# A nanobody against a primase-like DNA-binding domain

The starting design is a 112-residue nanobody that lays its three CDR loops and part of its framework across a helix, strands and nearby loops of its target, a primase-like DNA-binding domain-containing protein from Rhodovulum.

Target sequence: YREESDPVGAFLTESAIVTGAEADFIYSRELIEAFNFWLEDRGETRWGGRTVSNRLKQKASRWRHPHTGKSFIPAKRDATGYRGLRFTDEFAVRMADRRDHGGAGAPVAEPF

Starting nanobody: EVQLVESGGGLVQAGGSLRLSCVASGITISSHFMAWYRQPPGNERDWVATIFGSLTFYADSVKGRFTVSRDNAKNTLYLQMNSLEPEDTATYYCWDADSDIWGQGTLVTVSS

Structure prediction before any mutation:
């Protein structure tokens, strides 16, 4: 039996809100790090950034919020990212806490 | 070499219509997220519309007036702009999300 695992889908369901709102935006760099943080928090090995990026793009093409029907899409501000998506407040706090304790003090950065 | 070339811009009276074209070479756009952005004089570049396959997404300010479409045989992206307003005055750019390549832009001026 082939397993139909979908870690990127599970991550988005647990850690993000697909708003479809024009003003909501997450940079690709932040999404990749967020996904890898979520993997490590579960005892899993990090994925390469290119692999995460490809899976996020594939997910964007298919994903619809189960209750609202809303989507998120690739977009560009000063760098590439996704429109219509934000982190949950709980997850954003958890990432900021780990980055401060485990990193060189670099901010999580964007004002989402 | 990947290139995107916009055309179809010009001067139009308020209430008028224009159709912009973006011809792609060096890539096949049929399976890409493609988008239109615009930069009003003296302002930042704003998102206008995105297309992927049969899916289309629009900024709130253009919904119902603008239509993004694609002709795969001509490898060309279109933006049909109806009911133009002076606030639509901008340089319009096409963007290929998959390659992160921009066209050089086409100027649209809407006079009142």
């Amino acid at each position: 039996y082939r397993e139909e695992s979908d870690p990127v889908g599970a991550f988005l369901t647990e850690s993000a809100i697909v708003t479809g709102a024009e003003a909501d935006f997450i940079y690709s760099r932040e999404l990749i790090e967020a996904f890898n943080f979520w993997l490590e928090d579960r005892g899993e090995t990090r994925w390469g950034g290119r692999t995460v990026s490809n899976r996020l793009k594939q997910k964007a093409s298919r994903w619809r919020h189960p209750h609202t029907g809303k989507s998120f899409i690739p977009a560009k501000r000063d760098a590439t990212g996704y429109r219509g998506l934000r982190f949950t407040d709980e997850f954003a706090v958890r990432m900021a806490d780990r980055r401060d304790h485990g990193g060189a003090g670099a901010p999580v950065a964007e004002p989402f | 070499e990947v290139q995107l070339v916009e055309s179809g811009g010009g001067l139009v009276q308020a209430g008028g219509s224009l159709r912009l074209s973006c011809v792609a070479s060096g890539i096949t756009i049929s399976s890409h997220f493609m988008a239109w952005y615009r930069q009003p004089p003296g302002n930042e570049r704003d998102w206008v519309a995105t297309i992927f396959g049969s899916l289309t997404f629009y900024a709130d300010s253009v919904k119902g007036r603008f239509t993004v479409s694609r002709d795969n045989a001509k490898n060309t992206l279109y933006l049909q702009m109806n009911s133009l307003e002076p606030e639509d005055t901008a340089t319009y750019y096409c963007w290929d999300a998959d390659s992160d390549i921009w066209g050089q832009g086409t100027l649209v001026t809407v006079s009142s």

Numbering runs sequentially along each chain and follows no antibody scheme. The binder's F33, W47, T50 and F57 gather around target I73, while its F52 and L55 rest on target S61 and R64, respectively. Binder Y37, W95, D100 and W102 surround target K76, and binder D98 pairs with target K57.

All structures here are predictions, and every effect on binding is computed from them, not measured.

## CDR2 and the neighbouring loops

What do two conservative CDR2 mutations, L55I+F57Y, achieve? The candidate performs about the same in silico, so neither is kept. Y57 still packs against target I73 and hydrogen-bonds to S61 and S71, but I55 only grazes target R64. A gain and a loss may cancel.

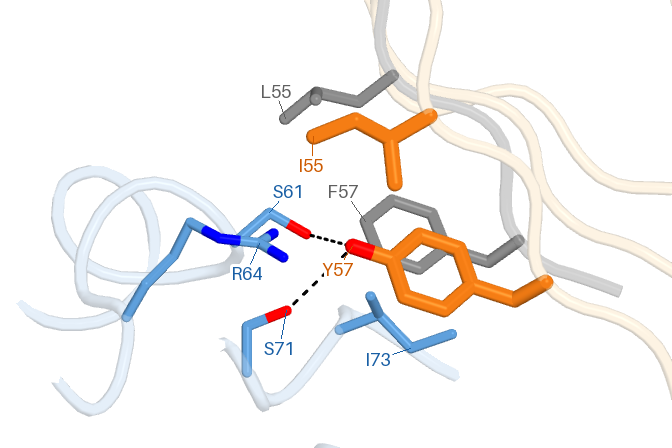
L55I+F57Y is shown with old side chains in gray, new ones in orange, and target S61, R64, S71 and I73 in blue. Each close-up shows one of several predicted models, with close polar atoms joined by dashes; the text follows the consensus of the predictions, so the two can differ.

How about F33L+A59M, in CDR1 and CDR2? The pair is expected to reduce affinity sharply, and no reliable complex emerges. F33 covered target K57, A60, S61, I73 and P74, whereas A59 hardly reached target E22. Losing that broad ring is a plausible cause, though the mutations cannot be separated.

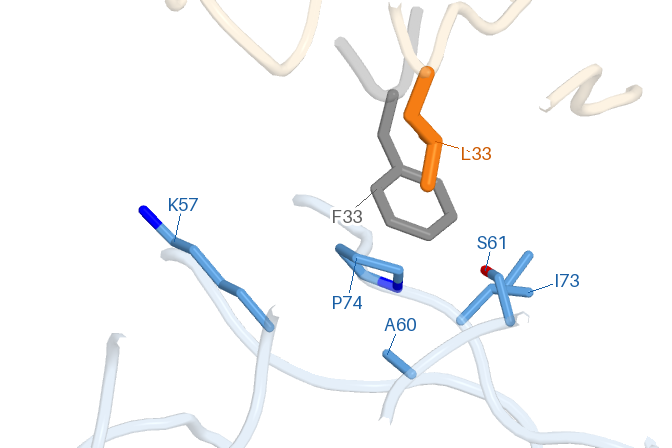
F33L is shown among target K57, A60, S61, I73 and P74.

Would a ring in CDR2, L55F, help? This candidate underperforms badly in silico. Leucine lay against target R64, but with phenylalanine the binder has no dependable placement. Perhaps a rigid ring fits poorly beside this target loop.

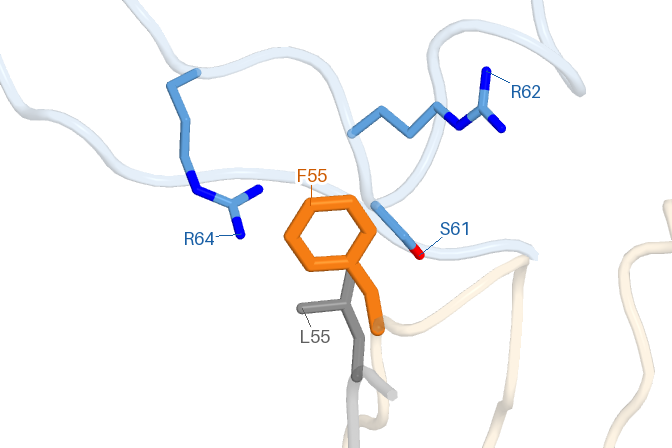
L55F appears beside target S61, R62 and R64.

What if CDR2 loses bulk while CDR3 gains it, with L55A+D98Y? Predicted affinity falls steeply, and the binding mode is uncertain. Alanine removes most of the side chain that met target R64, and tyrosine removes the charge that paired with target K57. Either could be responsible.

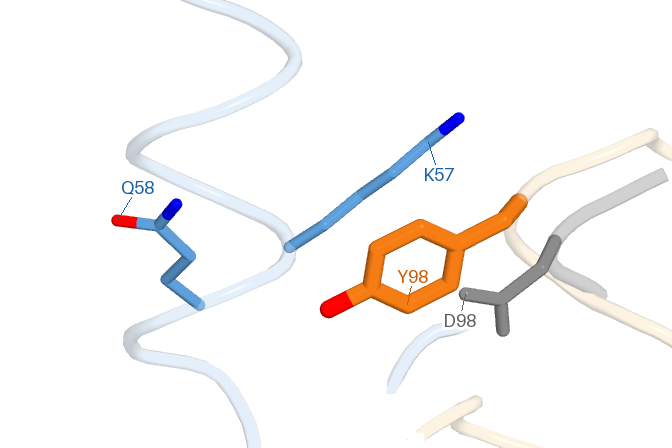
D98Y appears near target K57 and Q58.

Does a ring with a polar tip, L55Y, suit CDR2? It too falls far below the starting design in silico. No trustworthy pose replaces the one with leucine against target R64, suggesting that a hydroxyl cannot make up for an awkward ring.

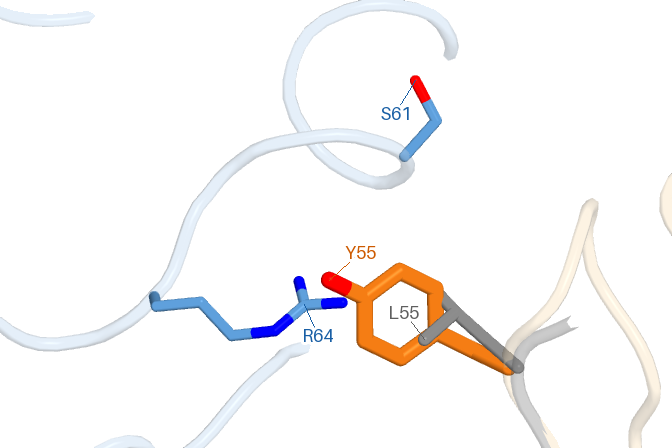
L55Y is overlaid on the earlier pose, beside target S61 and R64.

And a hydroxyl on a short side chain, L55S? This mutation is expected to enhance affinity, and it is carried forward in the best design so far. Serine replaces leucine's packing on target R64 with a hydrogen bond, which probably suits arginine's polar end better. Elsewhere, the binder's framework Y37 gains packing against target K76.

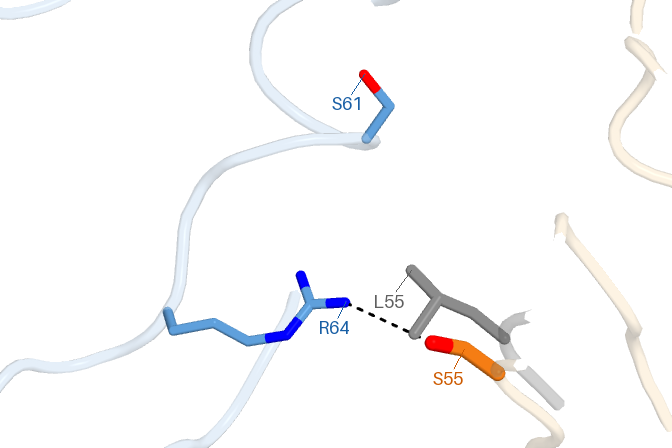
L55S is drawn with target S61 and R64.

## CDR3 and the aromatic patch

Can CDR3 trade an acid for a ring through D100F? The expected result is a large loss of affinity. D100 formed a salt bridge with K76 on a target strand. Phenylalanine cannot supply that charge, and the candidate finds no convincing pose.

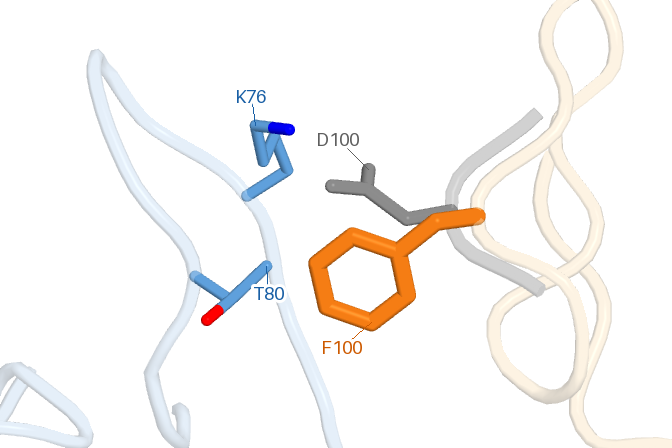
D100F is overlaid on the earlier pose, near target K76 and T80.

What follows from F52L, a smaller hydrophobic residue in CDR2? In silico, it greatly underperforms the best design so far. F52 rested on S61 of the target helix, and without it the complex is poorly defined. A flat ring may cover this surface in a way that branched leucine cannot.

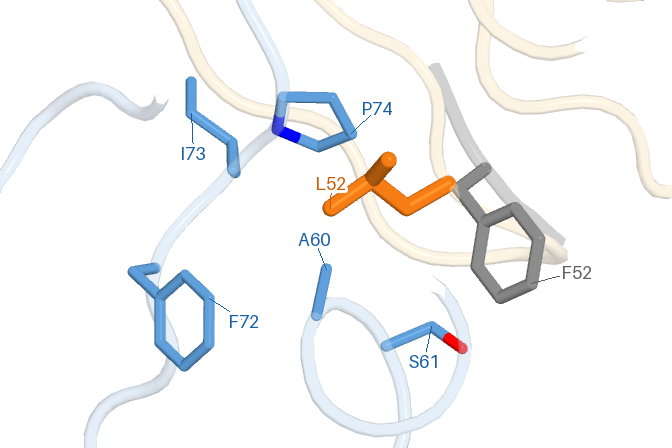
F52L is shown with target A60, S61, F72, I73 and P74.

Could a hydrogen-bonding ring, D100Y, serve in CDR3? It is expected to reduce affinity severely. Tyrosine is neutral, so it cannot reproduce the salt bridge to target K76, which may be why no credible arrangement is predicted.

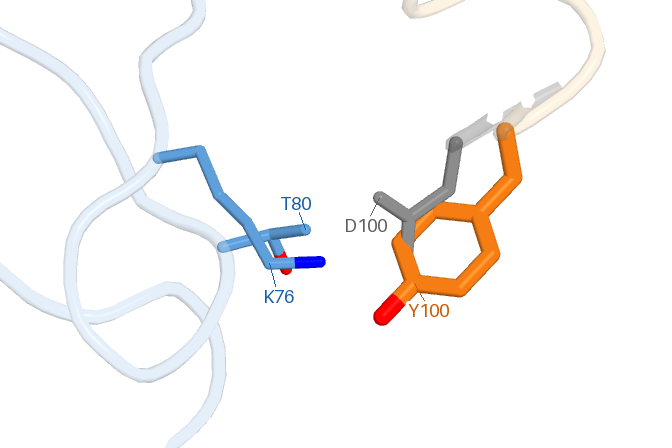
D100Y is placed on the earlier pose, beside target K76 and T80.

What happens when F33W+F57I enlarges a CDR1 ring and removes one from CDR2? The candidate fares far worse in silico. Both phenylalanines packed on target I73, with F57 also meeting S71. With no reliable new pose, the contacts cannot say which mutation is at fault.

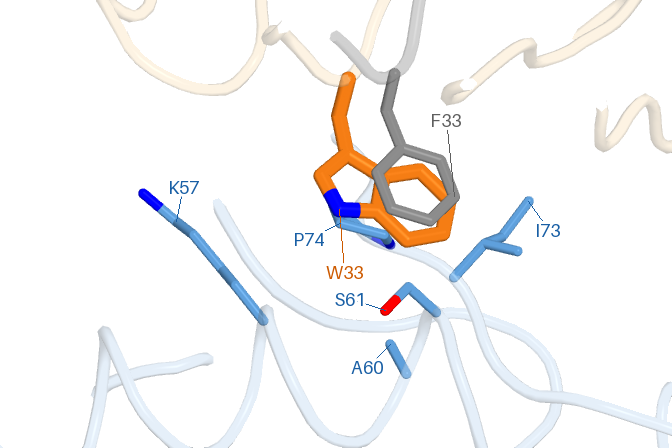
F33W is drawn among target K57, A60, S61, I73 and P74.

And the same tryptophan with another CDR2 partner, F33W+S55R? This pair outperforms the best design so far in silico, and both mutations are kept. W33 retains the packing on target A60, S61, I73 and P74 and adds a hydrogen bond to S61, something an indole NH makes possible. R55 gives up serine's bond to target R64 for hydrogen bonds to S71 and the backbone of S61.

Neither mutation can take sole credit. Still, position 55 evidently accepts a long, flexible polar residue, and the tolerance of W33 here casts suspicion on F57I in the previous candidate.

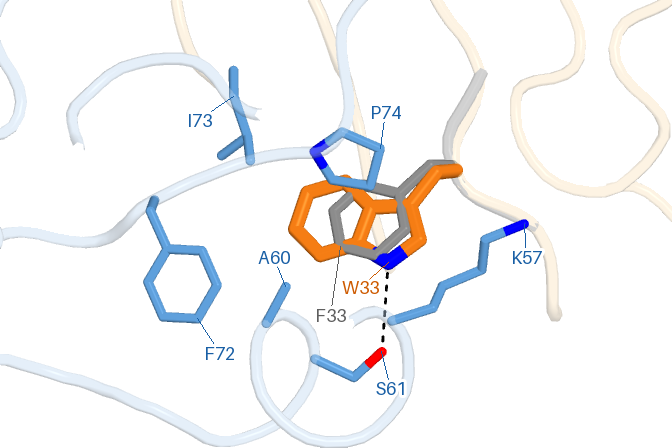
F33W appears with target K57, A60, S61, F72, I73 and P74.

## Along the target's strands

Would a small CDR3 side chain, D100A, do instead? Affinity is expected to drop greatly. The salt bridge to target K76 is no longer possible, and the pose becomes uncertain. Since alanine adds no bulk, lost charge looks a likelier explanation than crowding.

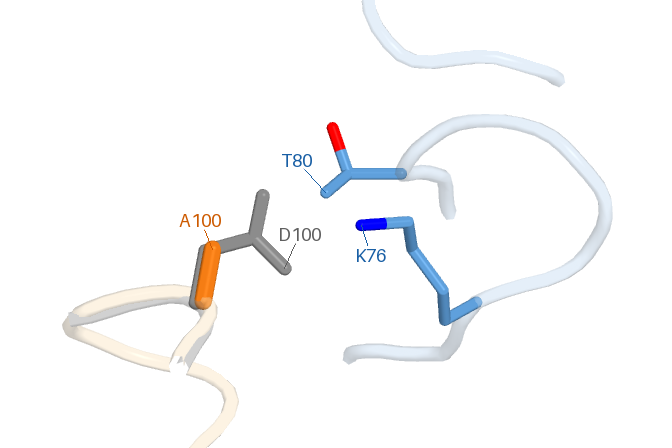
D100A is overlaid on the earlier pose, with target K76 and T80.

What of T50R+A97P, in CDR2 and CDR3? It underperforms heavily in silico and yields no dependable complex. T50 packed on target I73, and the backbone of A97 hydrogen-bonded to target K57. Arginine may crowd a hydrophobic contact, proline may distort the loop, or both.

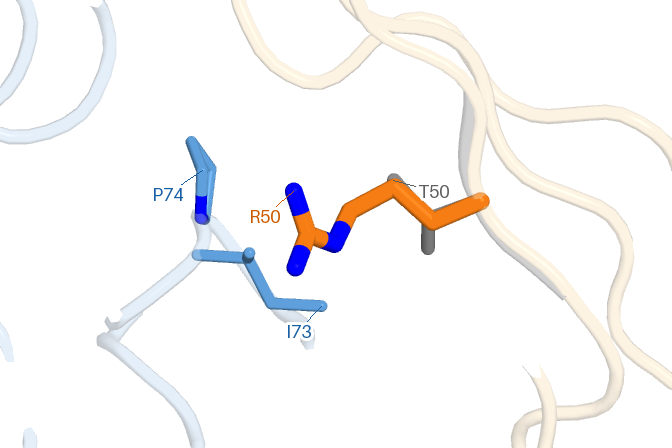
T50R is placed on the earlier pose, beside target I73 and P74.

Can CDR3 lengthen one acid and replace the other, as in D98E+D100L? A large reduction in affinity is expected. In the best design so far, D98 only brushes target K57, while D100 holds target K76. No clear pose results, so the longer acid apparently cannot compensate for leucine at 100.

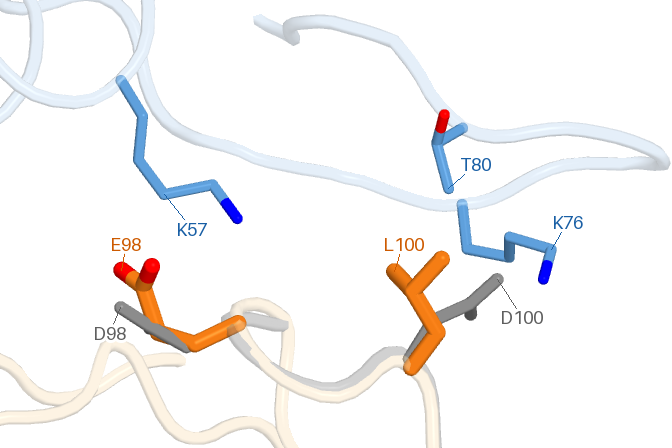
D98E+D100L is overlaid on the earlier pose, near target K57, K76 and T80.

What if both acids become amides, D98N+D100Q? This candidate also trails far behind in silico. N98 remains marginal at target K57, Q100 lies against target T80 instead of pairing with K76, and binder W33 loses its hydrogen bond to target S61. Polarity alone seems no substitute for charge.

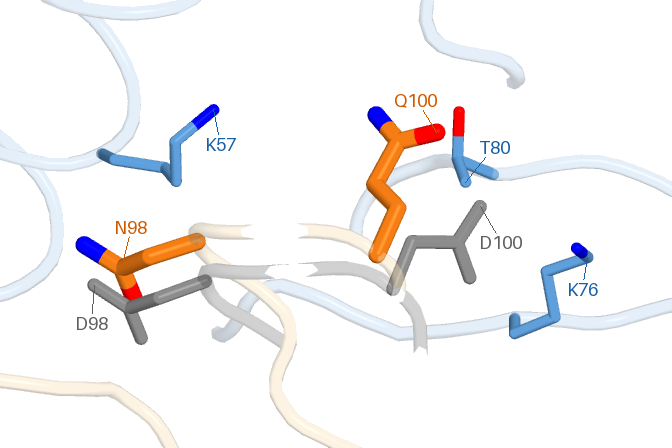
D98N+D100Q is shown with target K57, K76 and T80.

## The rings of CDR2

How does a smaller, more polar ring, F57H, fare? It is expected to reduce affinity markedly. F57 packed against target S71 and I73, and the histidine variant cannot be placed with confidence. The isoleucine probably favors a larger, more hydrophobic partner.

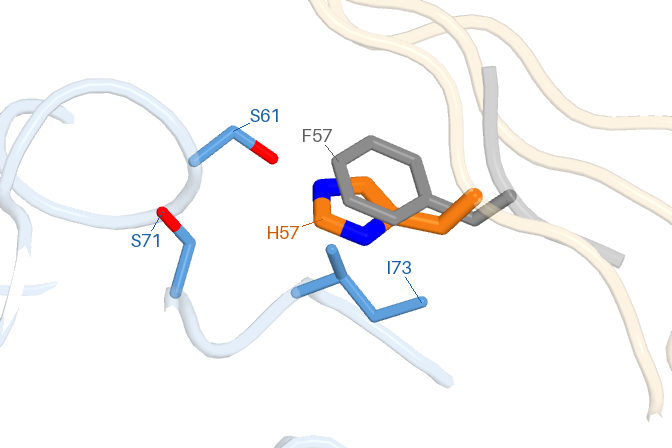
F57H appears beside target S61, S71 and I73.

What does adding two hydroxyls, F52Y+F57Y, do? The candidate underperforms by a wide margin in silico. The binder adopts a different pose: Y52 leaves target S61 to pack on D6 and bond to its backbone, while Y57 meets target T13, E14 and H67, hydrogen-bonding to E14. New hydrogen bonds need not mean a better interface. F57Y was tolerated earlier, which points toward F52Y, although the surrounding sequence differed then.

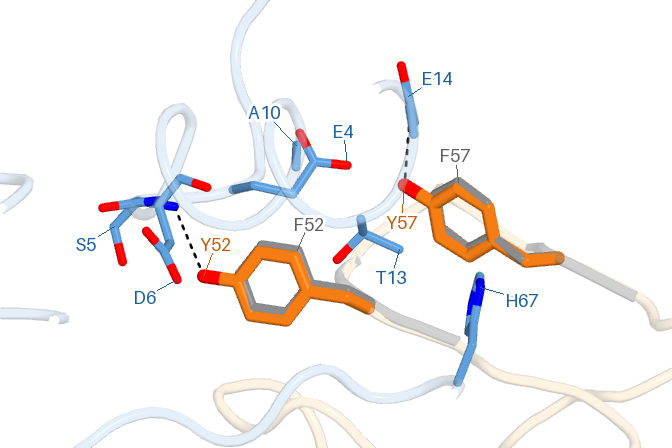
F52Y+F57Y is shown near target D6, T13, E14 and H67, with the old binder laid onto the new pose.

## The whole interface

The best design overall carries F33W+L55R relative to the start, with position 55 having passed through serine. It far outperforms the starting design in silico, and its interface is predicted with confidence.

Final nanobody: EVQLVESGGGLVQAGGSLRLSCVASGITISSHWMAWYRQPPGNERDWVATIFGSRTFYADSVKGRFTVSRDNAKNTLYLQMNSLEPEDTATYYCWDADSDIWGQGTLVTVSS

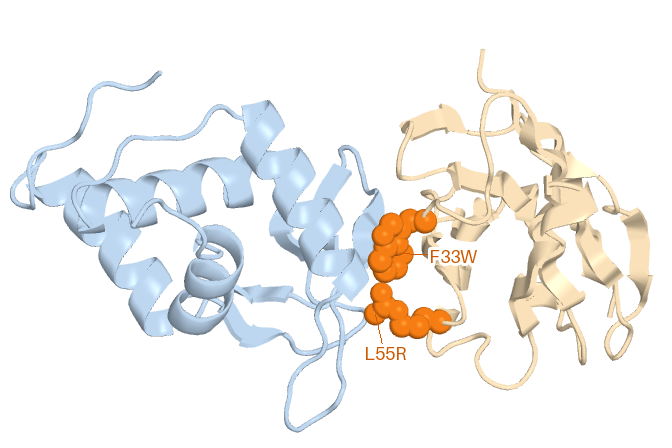
The final complex shows the target in pale blue, the binder in pale orange, and the mutated side chains W33 and R55 as orange spheres.

The predictions favor a binder that holds two patches. Around target S61, I73 and P74, they favor an aromatic residue at binder position 33, phenylalanines at 52 and 57, and a non-aromatic hydrogen-bond donor at 55, with W33 plus R55 the best combination tried. Binder W47 and T50 complete the packing on target I73. At target K76, they favor the negative charge of binder D100, surrounded by Y37, W95 and W102, which were never varied.

They argue against rings at binder position 55, any neutral replacement tried at 100, and shrinking the rings at 52 or 57. F33L, T50R, A97P and F52Y also deserve caution, though each was seen only alongside another mutation.